The target, a BLUF domain-containing protein from Rhodobacterales, has the sequence: MLQLTRLVYSSRHRDLQPETVDDILEKSRINNLRDGITGALIVSDRSFMQLLEGERDAVAKCLLRLLGDPRHDDIRILCAGDAEHRLFAEWSMHLIQTSGIKREILSRYEIDGSFAPEKMTQAAIEDLCKVLSKDDWEDIAA

The starting design, a 63-residue minibinder, has the sequence: MTPDERKKAEYRRIFRRLARQMKKYNPGLDLPRFVRDLEEILESPVKEIPSKIVIYVRAVLAQ

Predicted starting complex, target first:
């Protein structure tokens, strides 16, 4: 019986280039499709927050690959556990840039004026993921 | 070294990094106990280690 697991973690980046995000998305989407993983990548000016959902062994192997990469020394695991349903079922990796989130929504989760998922409570992370799994967060009026 | 022994050596290196990150972000963590529990997981058959680490991390984060 398939047991659905959700994992959320944060990591830092510096001087992010658009092609770096594209490379992450391409690699993640290929690997996730093969492994039956769905999820989202939330990108801010300083950090990534990544959500992975899938069969427990597949998600676990993904986590171990991440932790085995010495360039990711600032990884904080924010949530890990069973899930009843996928939040991002249509996406091998859904890209969300914090600059594209409605101000009134994003500000609920900011700490000291910035998006810092490594400082957020587990309850706040879970709430943010549910909000971002729906369609009403996106700031279309740019 | 057998493939399993090689994989366990790789997991041991990963678990050292995991312990470092958990200590950094969880200052109240009982690090000696955490390290002992990781060593116990490493004694498992290689194929069981990924699921056991995810289950264990969930339990630690719930505290």
């Amino acid at each position: 019986m398939l047991q659905l697991t959700r994992l959320v973690y944060s990591s830092r980046h510096r001087d992010l280039q658009p092609e770096t995000v594209d490379d992450i998305l391409e690699k993640s989407r290929i690997n996730n499709l093969r492994d039956g993983i769905t999820g989202a990548l939330i990108v801010s000016d300083r950090s990534f927050m990544q959500l992975l959902e899938g069969e427990r062994d597949a998600v676990a192997k993904c986590l171990l690959r991440l932790l085995g990469d010495p360039r990711h020394d600032d990884i904080r695991i924010l949530c890990a556990g069973d899930a009843e349903h996928r939040l991002f079922a249509e996406w091998s990796m859904h890209l969300i840039q914090t600059s594209g989130i409605k101000r009134e929504i994003l500000s609920r989760y900011e700490i000291d004026g910035s998006f810092a998922p490594e400082k957020m409570t587990q309850a706040a992370i879970e709430d943010l993921c549910k909000v971002l799994s729906k369609d009403d967060w996106e700031d279309i009026a740019a | 070294m057998t493939p399993d022994e090689r994989k366990k050596a790789e997991y041991r290196r990963i678990f050292r990094r995991l312990a470092r990150q958990m200590k950094k972000y969880n200052p109240g963590l009982d690090l000696p106990r955490f390290v002992r529990d990781l060593e116990e997981i490493l004694e498992s058959p290689v194929k069981e280690i990924p699921s056991k680490i995810v289950i264990y991390v969930r339990a630690v984060l719930a505290q």

The site spans a target helix, from Arg56 to Gly68, and the loop and strand that follow. Binder helices 1 and 3 cover its hydrophobic residues, including target Ala60, Leu64, Leu67 and Ile77. All structures and binding outcomes here are computed rather than measured. Each variant is compared with the parent sequence, the best design up to that point, and residues belong to the binder unless assigned to the target.

Variant Arg17Tyr/Ile53Trp behaves in prediction as a severely compromised binder. In the parent sequence, Arg17 hydrogen-bonds to the backbone of target Leu67, and Ile53 rests on target Leu64. The variant cannot be placed reliably, and either aromatic ring could be responsible.

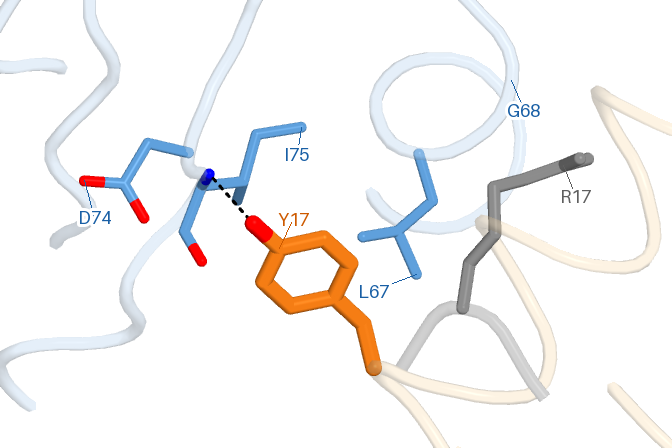
Arg17Tyr near target Leu67, Gly68 and Asp74, with the old side chain gray, the new one orange and target residues blue. These views use one predicted model apiece and draw its polar contacts as dashes; only those that persist from model to model count as bonds in the text.

Arg58Ala/Leu61Ala, in helix 3, is expected to weaken binding. Arg58 lies against target Ala80 and Gly81 and forms a salt bridge with target Asp82, while Leu61 grazes the same strand. Shortening both leaves no dependable model of the complex.

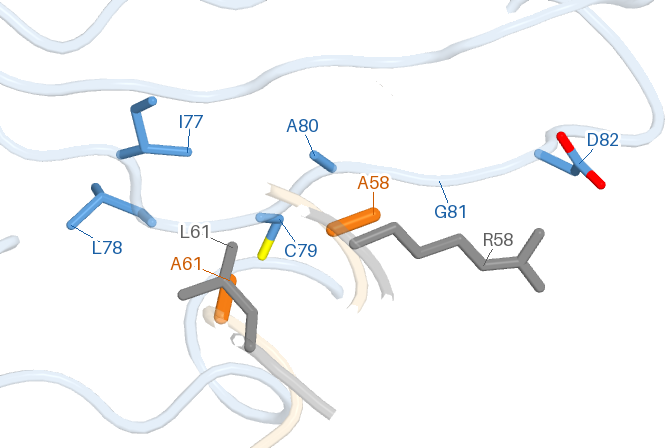
Arg58Ala and Leu61Ala beside target Ile77 to Asp82.

Relative to the parent sequence, Arg17Gln/Tyr25Glu is predicted to bind far worse. It replaces both the arginine bonded to the target backbone and a ring contacting target Asp74, Arg76 and Glu118. Glutamate may be repelled by those acids, but the binding geometry is uncertain and the two effects cannot be separated.

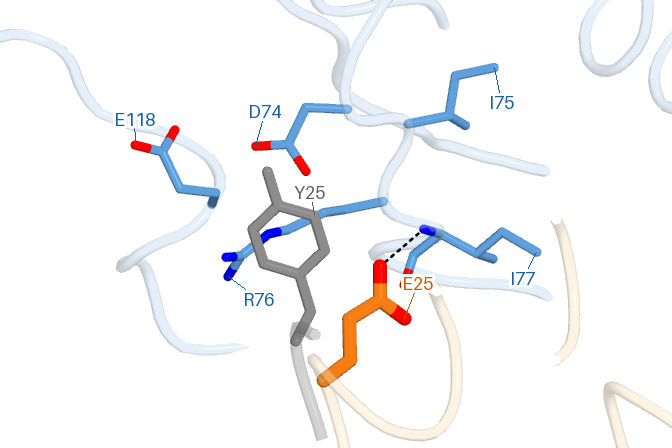
Tyr25Glu near target Asp74, Arg76 and Glu118.

Should Pro50Asn be adopted, the target is expected to be held more weakly. Pro50, in helix 3, fits against target Ala60, Lys61 and Leu64. Asparagine yields no trustworthy placement, suggesting that this surface prefers the compact, nonpolar ring.

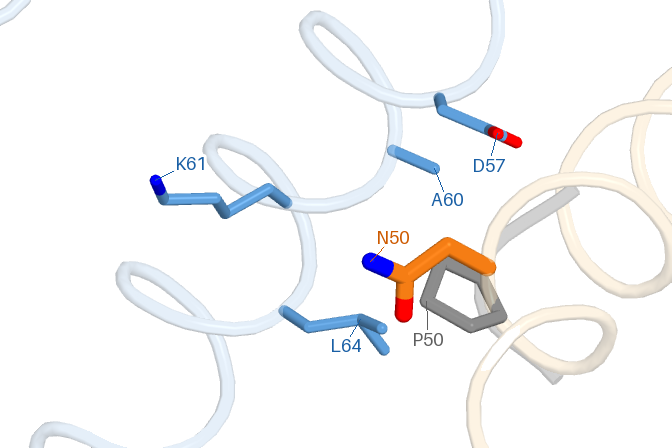
Pro50Asn beside target Ala60, Lys61 and Leu64.

Val54Gln is computed to be strongly unfavorable for binding. Val54 sits on target Ala60, and with glutamine the binder's position becomes uncertain. A plausible cause is the cost of burying an amide without hydrogen-bond partners.

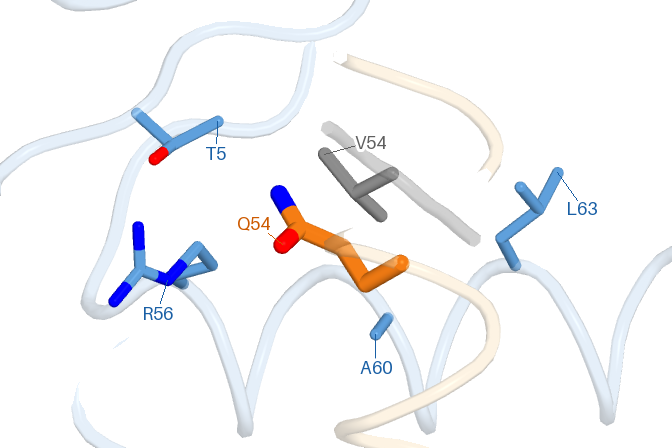
Val54Gln near target Arg56, Ala60 and Leu63.

When Val54Leu is set against the parent sequence, its predicted binding is far superior. Leucine keeps the contact with target Ala60 and also reaches target Val59. Since glutamine is similar in length, the benefit appears to require reach and hydrophobicity together. This variant becomes the parent sequence.

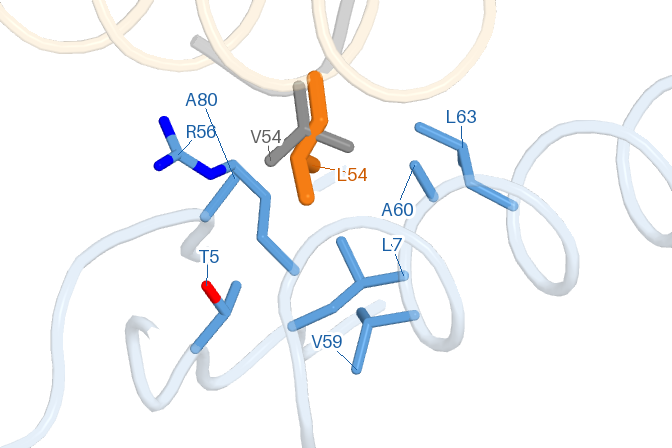
Val54Leu near target Val59, Ala60 and Leu63.

Variant Val57Ala/Arg58Gly is modelled as a compromised binder. Ala57 scarcely reaches target Ile77, against which valine packs, and Gly58 keeps only a faint contact with target Ala80. Reduced packing and glycine's low helix propensity may both contribute.

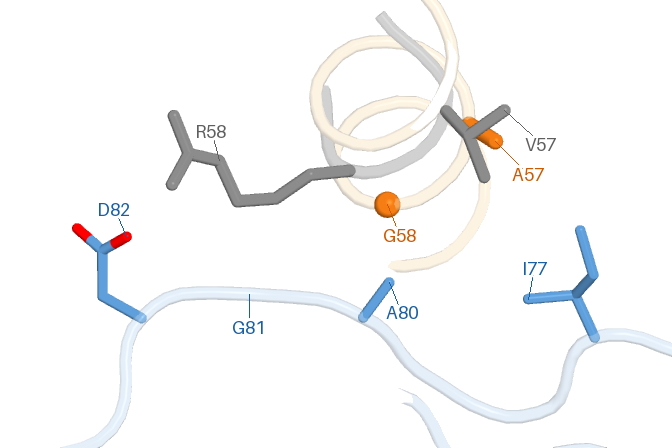
Val57Ala and Arg58Gly beside target Ile77, Ala80 and Asp82.

Arg58Ala/Leu61Ala, now in the Leu54 background, is expected to weaken binding greatly. Ala58 retains only the contact with target Ala80, and Ala61 largely gives up leucine's packing against target Ile77. In helix 1, Leu18 loses target Leu67 and Tyr25 loses target Ile75 and Glu118, so the disturbance seems to spread across the interface.

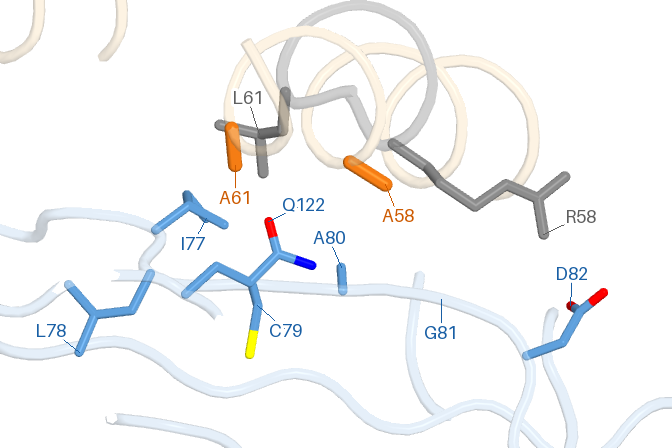
Arg58Ala and Leu61Ala near target Ile77, Ala80, Asp82 and Gln122.

Compared with the parent sequence, Met22Ala is predicted to bind much worse. Met22, in helix 1, only brushes target Ile77, and alanine makes no consistent contact. Yet Tyr25 parts from target Ile75 and Glu118, and Leu54 from target Val59, although other contacts form. Methionine may therefore act indirectly, supporting the residues that meet the target.

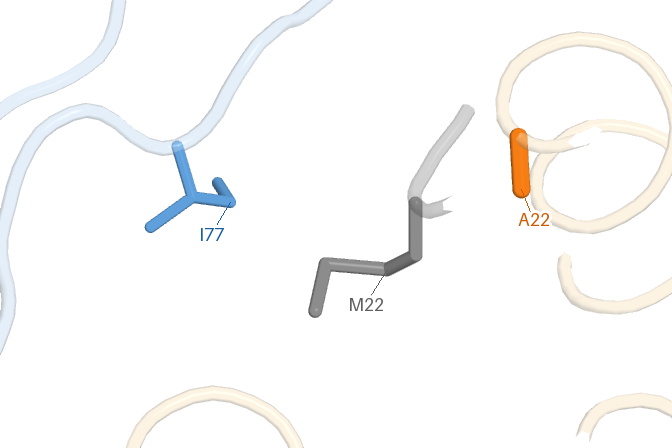
Met22Ala beside target Ile77.

With Val60Thr, the target is expected to be held about equally tightly. Neither side chain engages the target steadily, which probably explains the tolerance of a hydroxyl group. Ile14 gains contact with target Leu64, but the substitution is not retained.

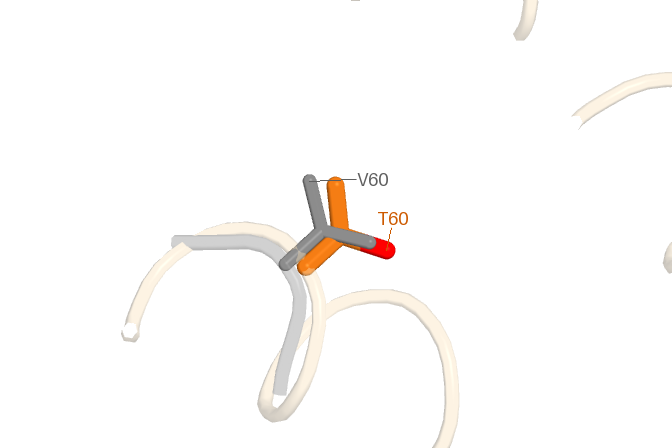
Val60Thr, with no target residue near enough to be drawn.

Arg17Glu is computed to be highly unfavorable for binding. In the current parent sequence, Arg17 hydrogen-bonds to the backbone of target Leu67, Asp69 and His72. Glutamate only skims target Leu67, and the binder shifts. The likely reason is that a guanidinium group can donate hydrogen bonds to backbone carbonyls, whereas a carboxylate cannot.

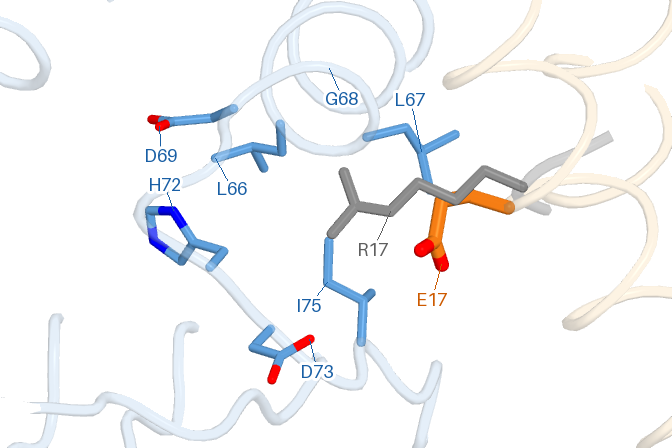
Arg17Glu near target Leu67, Asp69 and His72.

Set against the parent sequence, Arg17Tyr/Ile53Tyr shows far inferior predicted binding. Ile53 touches target Leu64 only lightly here, while tyrosine cannot reproduce the hydrogen-bond network of Arg17. Losing arginine could be sufficient, but without a reliable complex, crowding at position 53 cannot be excluded.

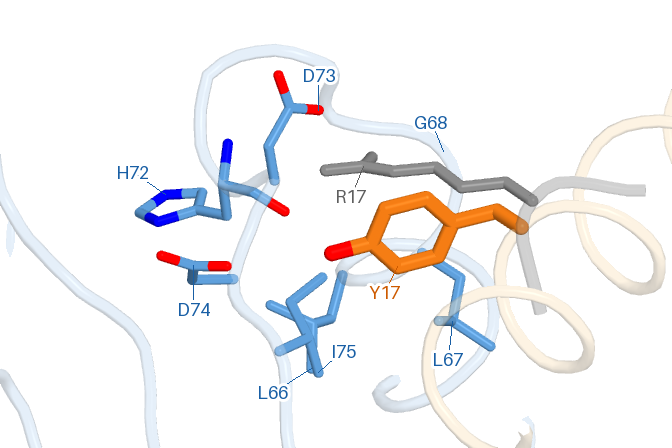
Arg17Tyr, laid onto the earlier design's pose, near target Leu67, His72 and Asp74.

Variant Lys47Arg/Val57Ile behaves in prediction as a binder roughly equivalent to the parent sequence. Position 47 remains at the fringe of target Asp57, and isoleucine meets target Ile77 as valine does. Both substitutions conserve the chemistry, and although Ile53 settles against target Leu64, neither is carried forward.

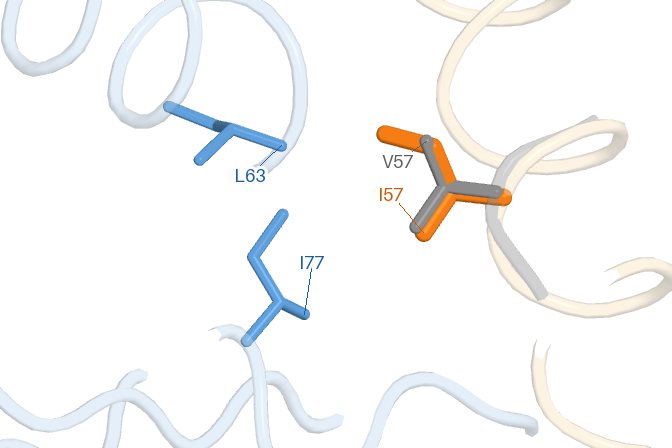
Val57Ile beside target Leu63 and Ile77.

Ile55Arg is expected to weaken binding. Isoleucine lies against target Arg56, whereas arginine hardly contacts it, plausibly because the positive charges repel. A new contact between Tyr25 and target Asp74 does not compensate.

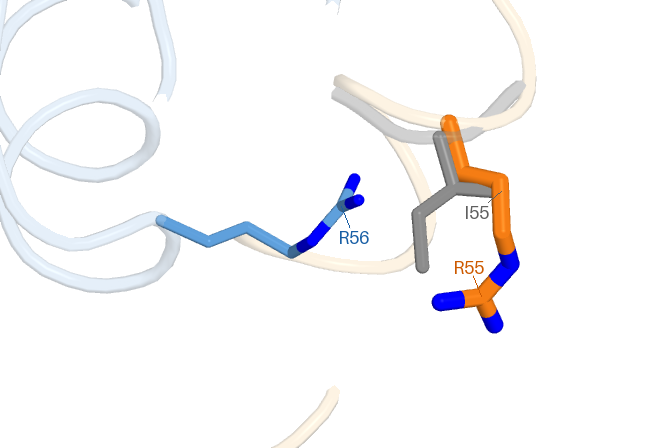
Ile55Arg beside target Arg56.

Relative to the parent sequence, Arg58Ser is predicted to bind better. Serine gives up the salt bridge to target Asp82 and the contact with target Gly81, but stays against target Ala80 and hydrogen-bonds to its backbone. It also removes a positive charge near target Arg56, which Ser51 now packs against, while Leu54 reaches target Thr5. These gains apparently outweigh the salt bridge, and Ser58 enters the parent sequence.

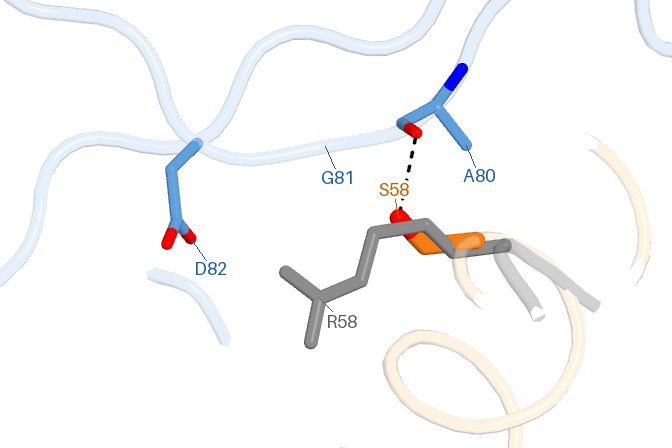
Arg58Ser beside target Ala80, Gly81 and Asp82.

Should Gln21Val/Ile53Met be adopted, the target is expected to be held more tightly. Val21 keeps glutamine's packing against target Ile75 but loses its backbone hydrogen bond. Met53 spreads over target Ala60, Leu63 and Leu64, where isoleucine only grazes the last of these. Phe15 also gains target Leu64, while Leu54 loses target Thr5. Flexible methionine may fill this surface better, though neither substitution is tested alone. Both are retained.

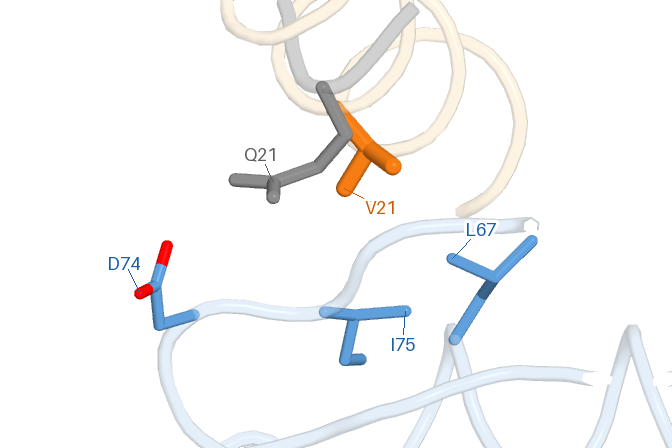
Gln21Val near target Leu67, Asp74 and Ile75.

The best design overall combines Gln21Val, Ile53Met, Val54Leu and Arg58Ser, and is predicted to bind far better than the start, with a confidently modelled interface. Its sequence is: MTPDERKKAEYRRIFRRLARVMKKYNPGLDLPRFVRDLEEILESPVKEIPSKMLIYVSAVLAQ

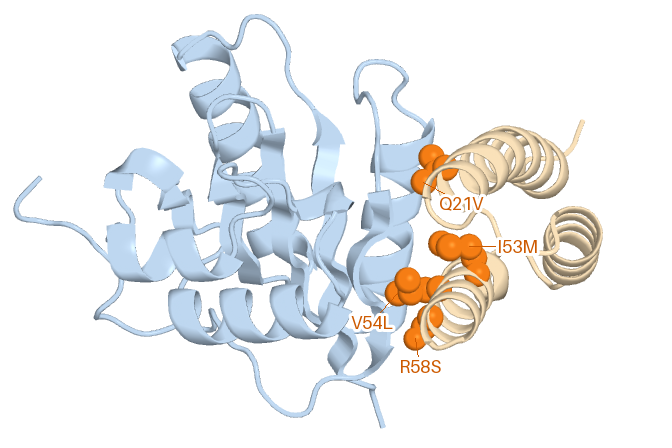
The final complex, with the target pale blue, the binder pale orange and side chains that differ from the start as orange spheres.

The predictions favor nonpolar coverage of the target helix, with proline at binder position 50, leucine at 54 and isoleucine at 55. Methionine at 53 is favored in combination with valine at 21. Along the target strand, valine or isoleucine suits position 57, and Met22 is worth keeping despite its slight contact. Tyr25 and Leu61 also appear useful, although that evidence comes from paired substitutions.

The favored polar residues, arginine at 17 and serine at 58, both hydrogen-bond to the target backbone, and the salt bridge to target Asp82 is dispensable. The predictions argue against replacing Arg17, placing amides at 50 or 54, bringing positive charge close to target Arg56, or trimming the strand-facing side chains to alanine or glycine.